The target is a DUF1330 domain-containing protein from Alphaproteobacteria, and the sequence used may be just one domain of it. Its site is a largely helical face, with alanines and leucines in the middle and acidic residues around the rim. The binder is an antibody Fv.

Target sequence: MHSAYLIVEIEVKDSQAYKAYTAATPAVVAKYGGEFIVRGGRVDTREGAAPAGRVVVIRFPSYEKARAFYDCEDYAALLALRLSITDSRAFIVEGAD

Starting design: VH: QVQLVQSGAEVKKPGSSVKVSCKASGGTIKNDQISWVRQAPGQGLEWMGWILIIINLTNYAQKFQGRVIITADESSNTAYMELNSLKSEDTAVYYCAKEGFIIKSDGRPLRWFGFVIWGQGTMVTVSS VL: DIVLTQTPLSLPVSLGDQASISCRSSQSIDHSNPFNPFHWYLQKPGQSPKLLIYKVSNRHSGVPDRFSGSGSGTDFTLKISRVEAEDLGVYFCSQLGRSLTETFGAGTKLELK

Numbering is sequential along each chain. H: and L: mark the binder's heavy and light chains, and residues without a prefix are the target's. All structures and outcomes here come from computed predictions, and none from measurement. The starting design is the first running best.

With H:N31S in CDR-H1, predicted binding is essentially unchanged. H:Asn31 lies against Glu73 and Asp74 and hydrogen-bonds to the latter. Serine keeps the bond but loses the packing, and H:Asp32 now sits near the like-charged Glu73. The change is not kept.

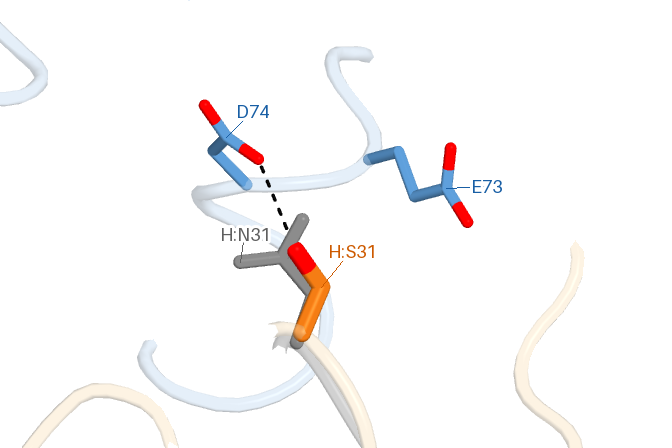
H:N31S beside Glu73 and Asp74, with the old side chain gray, the new one orange and target residues blue. In every panel, a dashed line is a polar contact in that particular model; some don't hold up in repeat predictions, and the text doesn't count them.

A design combining H:I54V in CDR-H2 with H:I103T, H:G107R and H:R108S in CDR-H3 ranks worse. H:Ile54 only grazes Asp74 and Leu78, H:Arg108 brushes Asp71, and the other two make no steady contact. The variant cannot be placed reliably on the target, which these faint contacts do not explain.

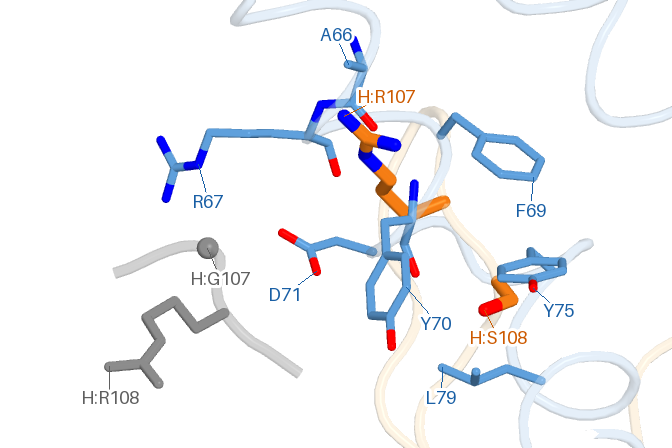
H:G107R and H:R108S near Tyr70, Asp71 and Leu79, laid onto the earlier pose.

The set H:K30R, H:W112I, L:F35Y and L:S99G also scores below the running best. Originally H:Trp112 covers Ala80, L:Ser99 bonds backbone to backbone with Ser84, L:Phe35 skims Leu83, and H:Lys30 has no steady partner. The new pose is uncertain. A smaller cover for Ala80 or a more flexible CDR-L3 could be responsible, but neither is isolated.

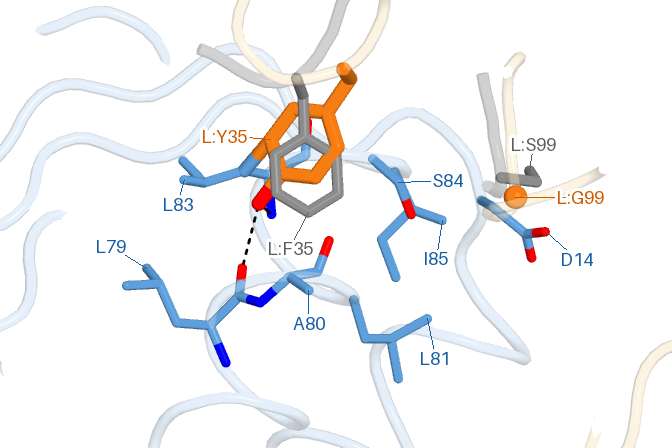
L:F35Y and L:S99G near Asp14, Leu83 and Ser84.

Together, H:F101Y, H:G107V and H:P109I in CDR-H3 and L:R98I in CDR-L3 give a far poorer predicted binder. H:Phe101 rests on Ala76 and H:Pro109 on Asp71, while L:Arg98 forms a salt bridge with Asp87 and hydrogen-bonds to the Thr86 backbone. Isoleucine can supply neither polar link, though any of the changes may contribute, and no dependable pose emerges.

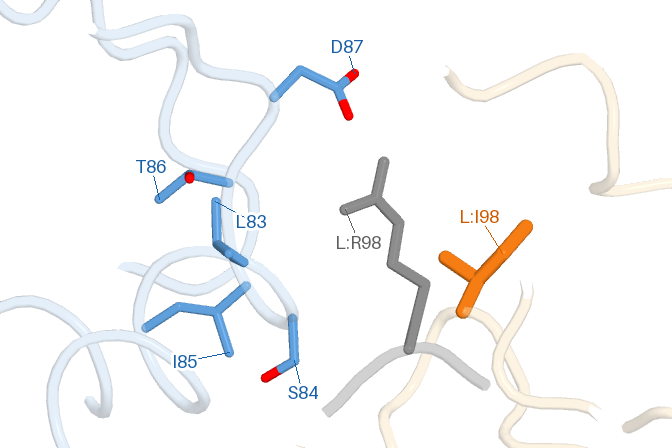
L:R98I near Thr86 and Asp87, laid onto the earlier pose.

H:I55Y, in CDR-H2, is predicted to destabilize the complex. The isoleucine fits against Ala20, Ala24 and Leu78, where two helices meet. With tyrosine the binding mode is unresolved, and a reasonable inference is that its ring needs more room than this spot offers.

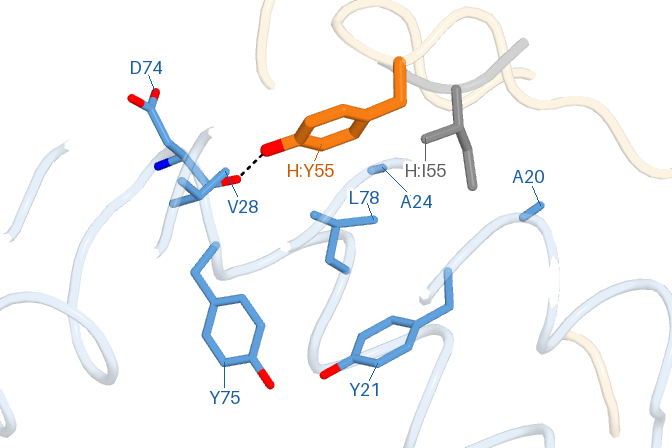
H:I55Y among Ala20, Ala24 and Leu78.

Predicted binding is reduced by L:F35H in CDR-L1. The phenylalanine makes only glancing contact with Leu83, yet the histidine variant has no trustworthy placement. A more polar ring may suit this nonpolar neighbor less well.

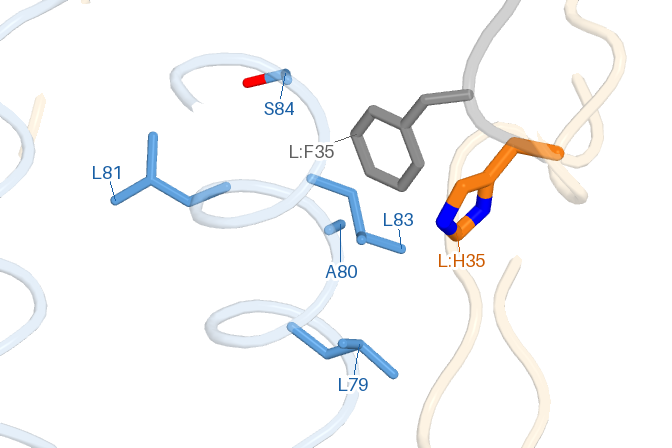
L:F35H near Leu83, laid onto the earlier pose.

On its own, H:F101V ranks far worse. The CDR-H3 phenylalanine lies over Ala76, whose small side chain leaves room for a broad ring against the helix. Short, branched valine probably cannot cover that surface, and the model finds no convincing complex.

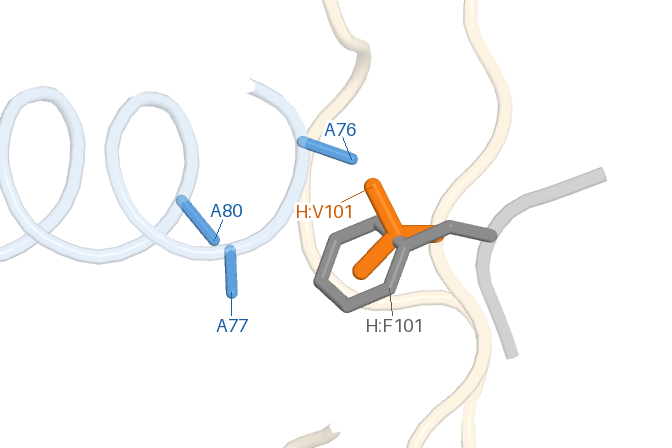
H:F101V near Ala76, Ala77 and Ala80, laid onto the earlier pose.

The design with L:F35V is a poorer predicted binder, again with an unsettled pose. Since valine is nonpolar, polarity cannot account for both substitutions at this position. The size and shape of phenylalanine may matter, whether for reaching Leu83 or for supporting nearby loops.

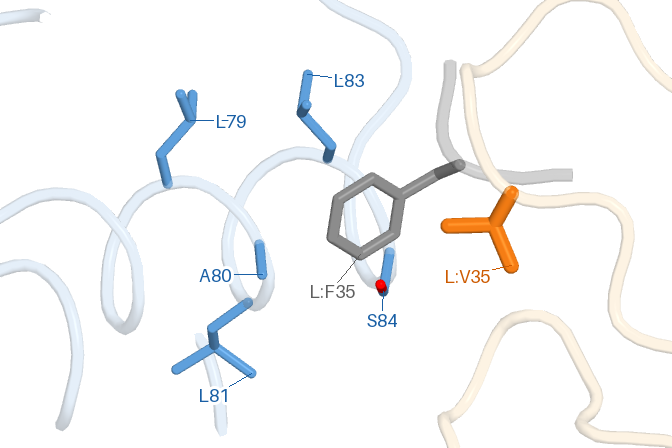
L:F35V near Ala80 and Leu83.

H:F101N scores below the running best. A small polar amide replaces the ring over Ala76, and the binder's position becomes uncertain. As with valine, the likely cost is the loss of a wide nonpolar face, although the contacts do not say why asparagine costs less.

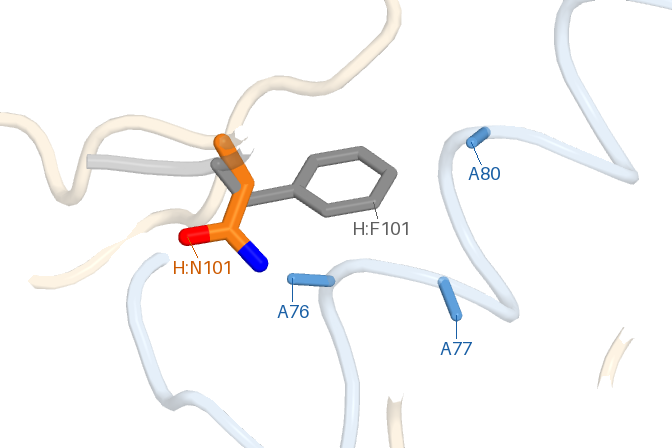
H:F101N near Ala76, Ala77 and Ala80, laid onto the earlier pose.

Combining H:L57A, H:F101L, L:F35Y and L:R98S greatly reduces predicted binding. H:Leu57, in CDR-H2, bridges Ala17, Ala20 and Leu81, a span that alanine is unlikely to match. The design also gives up the ring over Ala76 and the arginine paired with Asp87, and adds a hydroxyl near Leu83. It yields no reliable pose, and the causes cannot be separated.

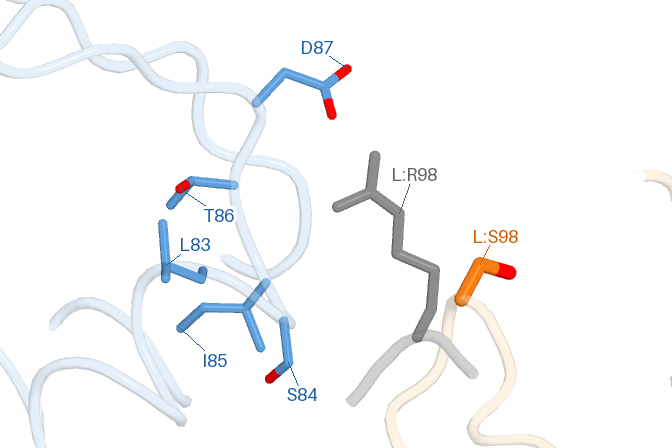
L:R98S near Thr86 and Asp87, laid onto the earlier pose.

H:I55A ranks better and becomes the running best. Of the isoleucine's partners, Ala20, Ala24 and Leu78, alanine keeps only Ala20, while H:Arg111 gains contact with Tyr70. Taken with the tyrosine result, this suggests that bulk here hinders seating, and that a small side chain lets the rest of the binder settle.

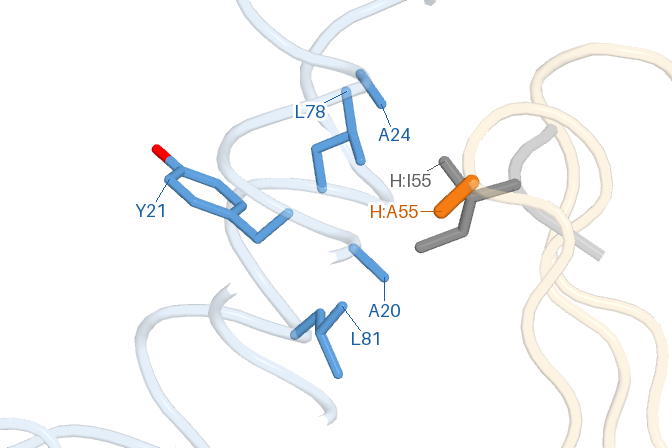
H:I55A near Ala20, Ala24 and Leu78.

Adding H:A55G, H:L57V, H:F101L and L:L100R to that design is predicted to destabilize the complex severely. The first three trim side chains facing Ala20, Leu81 and Ala76. The fourth puts a charge in CDR-L3 where L:Leu100 nestles against Ala80, Leu81 and Ser84. All could weaken nonpolar packing, but without a credible pose none can be singled out.

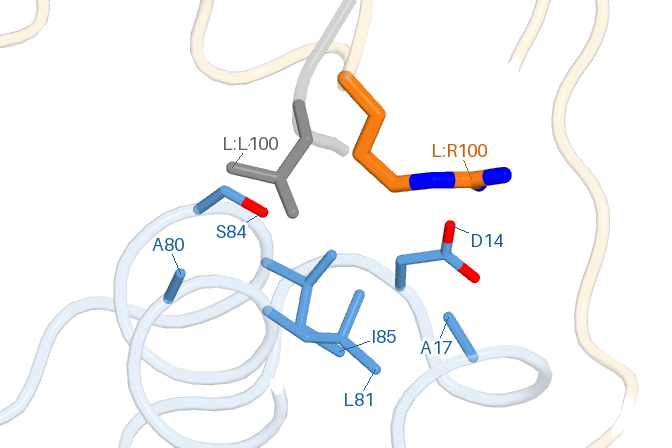
L:L100R near Ala80, Leu81 and Ser84, laid onto the earlier pose.

L:S99D scores far below the running best. In that design the CDR-L3 serine hydrogen-bonds to Asp14, in addition to its backbone links with Ser84. Aspartate would replace a hydrogen-bond donor with a negative charge facing another. Repulsion is a plausible cause, though the variant's placement is too uncertain to show it.

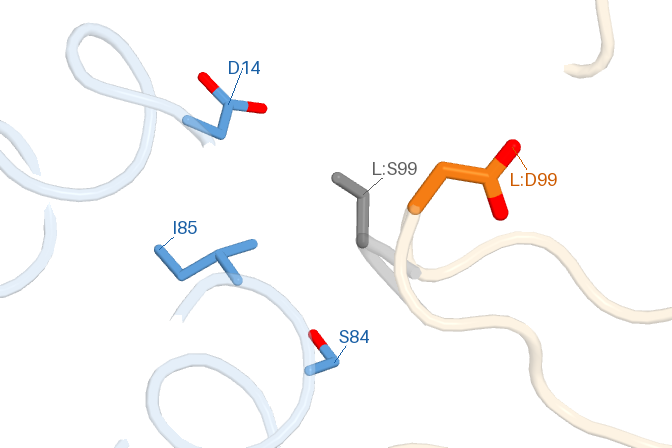
L:S99D near Asp14 and Ser84, laid onto the earlier pose.

L:L100V makes a much poorer predicted binder. The leucine reaches Ala80, Leu81 and Ser84, and its backbone bonds to Ser84. Valine is also nonpolar but is shorter and branches next to the backbone, so it may fall short of this patch. No firm binding mode is found.

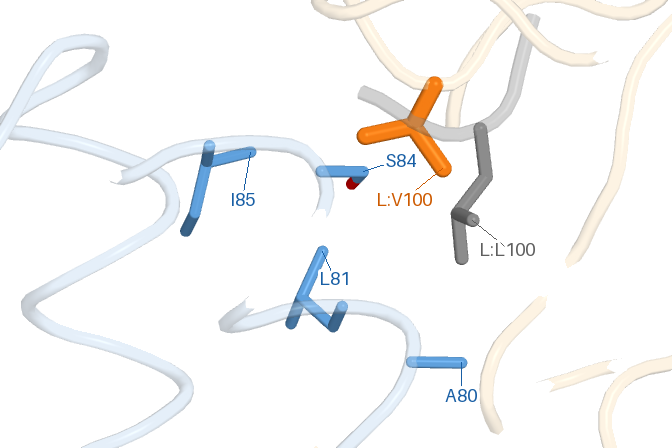
L:L100V near Ala80, Leu81 and Ser84, laid onto the earlier pose.

With H:N31L, H:P109A, H:R111I and L:L100M, predicted binding is improved, and all four carry forward. H:Leu31 exchanges the hydrogen bond to Asp74 for packing against Glu73 and Asp74. L:Met100, long enough to keep the leucine's three partners, loses the backbone bond to Ser84.

In CDR-H3, H:Ala109 lets go of Asp71, and H:Ile111 of Tyr70 and Leu79. Instead H:Ile103 meets Asp71 and H:Leu110 meets Leu79, which suggests that the loop resettles. Elsewhere, H:Trp50 loses Leu81. This comparison alone cannot apportion the gain.

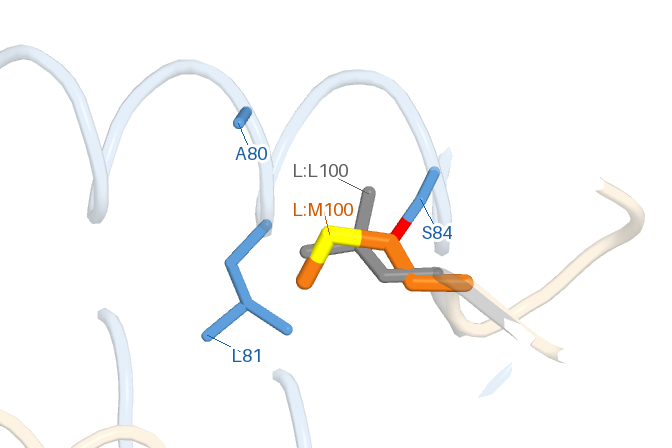
L:L100M against Ala80, Leu81 and Ser84.

H:G100L, in CDR-H3, leaves predicted binding about the same. Neither glycine nor leucine holds a steady contact with the target. H:Leu110 picks up Leu83, but to no evident benefit, and the glycine stays.

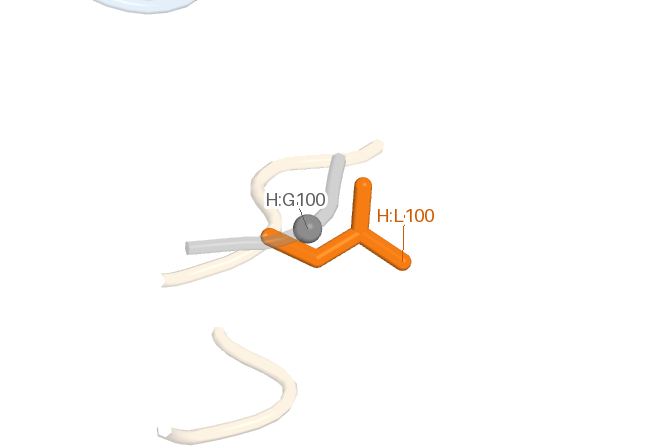
H:G100L, with no target residue close enough to be drawn.

The reversal H:L31N ranks worse, so leucine is retained. Leucine lies along Glu73 and Asp74, whereas the restored asparagine only brushes them and Ala77, without recovering its earlier hydrogen bond. This isolates a benefit of leucine in the present background, probably from covering the carbon portions of the acidic side chains.

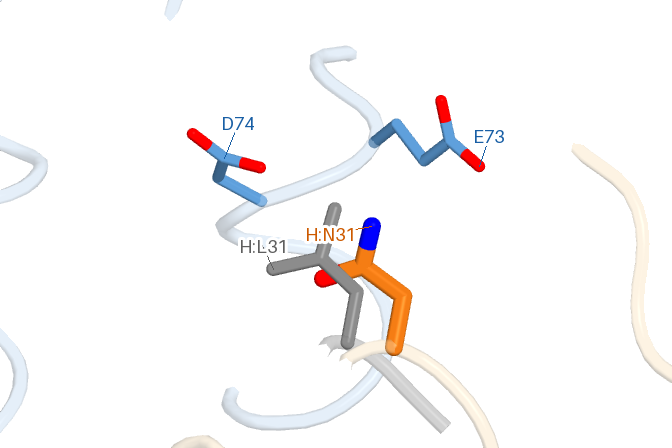
H:L31N beside Glu73 and Asp74.

H:Q33I, in CDR-H1, gives a better predicted binder and is kept. Glutamine has no steady target contact, while isoleucine settles against Ala77. H:Trp50 also regains Leu81, although H:Leu110 leaves Leu79. A nonpolar side chain seems to complete the cover over this alanine-rich helix.

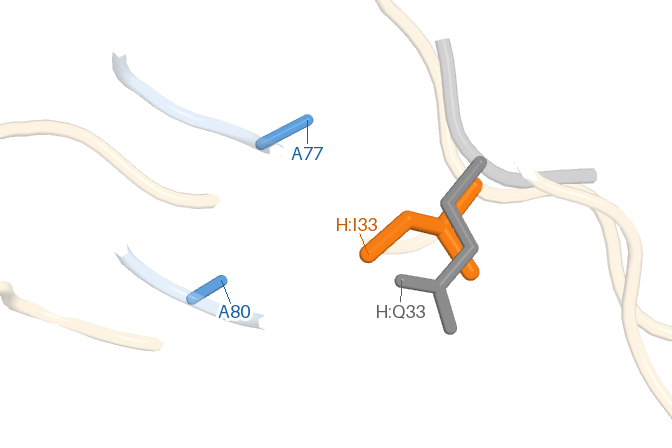
H:Q33I near Ala77 and Ala80.

This design is the overall best, ranking far better than the start with a confidently modelled interface. It carries H:N31L, H:Q33I, H:I55A, H:P109A, H:R111I and L:L100M.

Final design: VH: QVQLVQSGAEVKKPGSSVKVSCKASGGTIKLDIISWVRQAPGQGLEWMGWILIIANLTNYAQKFQGRVIITADESSNTAYMELNSLKSEDTAVYYCAKEGFIIKSDGRALIWFGFVIWGQGTMVTVSS VL: DIVLTQTPLSLPVSLGDQASISCRSSQSIDHSNPFNPFHWYLQKPGQSPKLLIYKVSNRHSGVPDRFSGSGSGTDFTLKISRVEAEDLGVYFCSQLGRSMTETFGAGTKLELK

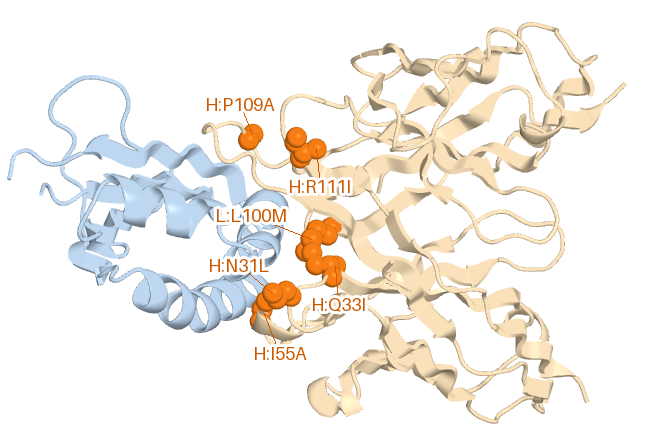
The final complex, with the target pale blue, the binder pale orange and side chains that differ from the start as orange spheres.

The predictions favor a binder that covers the helix from Glu73 to Ser84 with well-fitted nonpolar side chains. Single changes support phenylalanine at H:101 over Ala76, isoleucine at H:33 against Ala77, leucine at H:31 along Glu73 and Asp74, and phenylalanine at L:35 by Leu83. L:100 appears to need the reach of leucine or methionine toward Leu81, while H:55 does best with a small alanine. H:Trp50, H:Leu52 and H:Leu57 around Leu81, H:Ile54 on Leu78, and H:Ile103, H:Leu110 and H:Trp112 along Ala76 to Leu83 complete the modelled surface, though none is tested alone.

At the acidic edge, the predictions favor keeping L:Ser99 as a partner for Asp14 and Ser84. L:Arg98 pairs with Asp87 and also looks worth keeping, although it is replaced only alongside other changes. They argue against bulk at H:55, negative charge at L:99, valine at L:100, and smaller side chains in place of the phenylalanines at H:101 and L:35.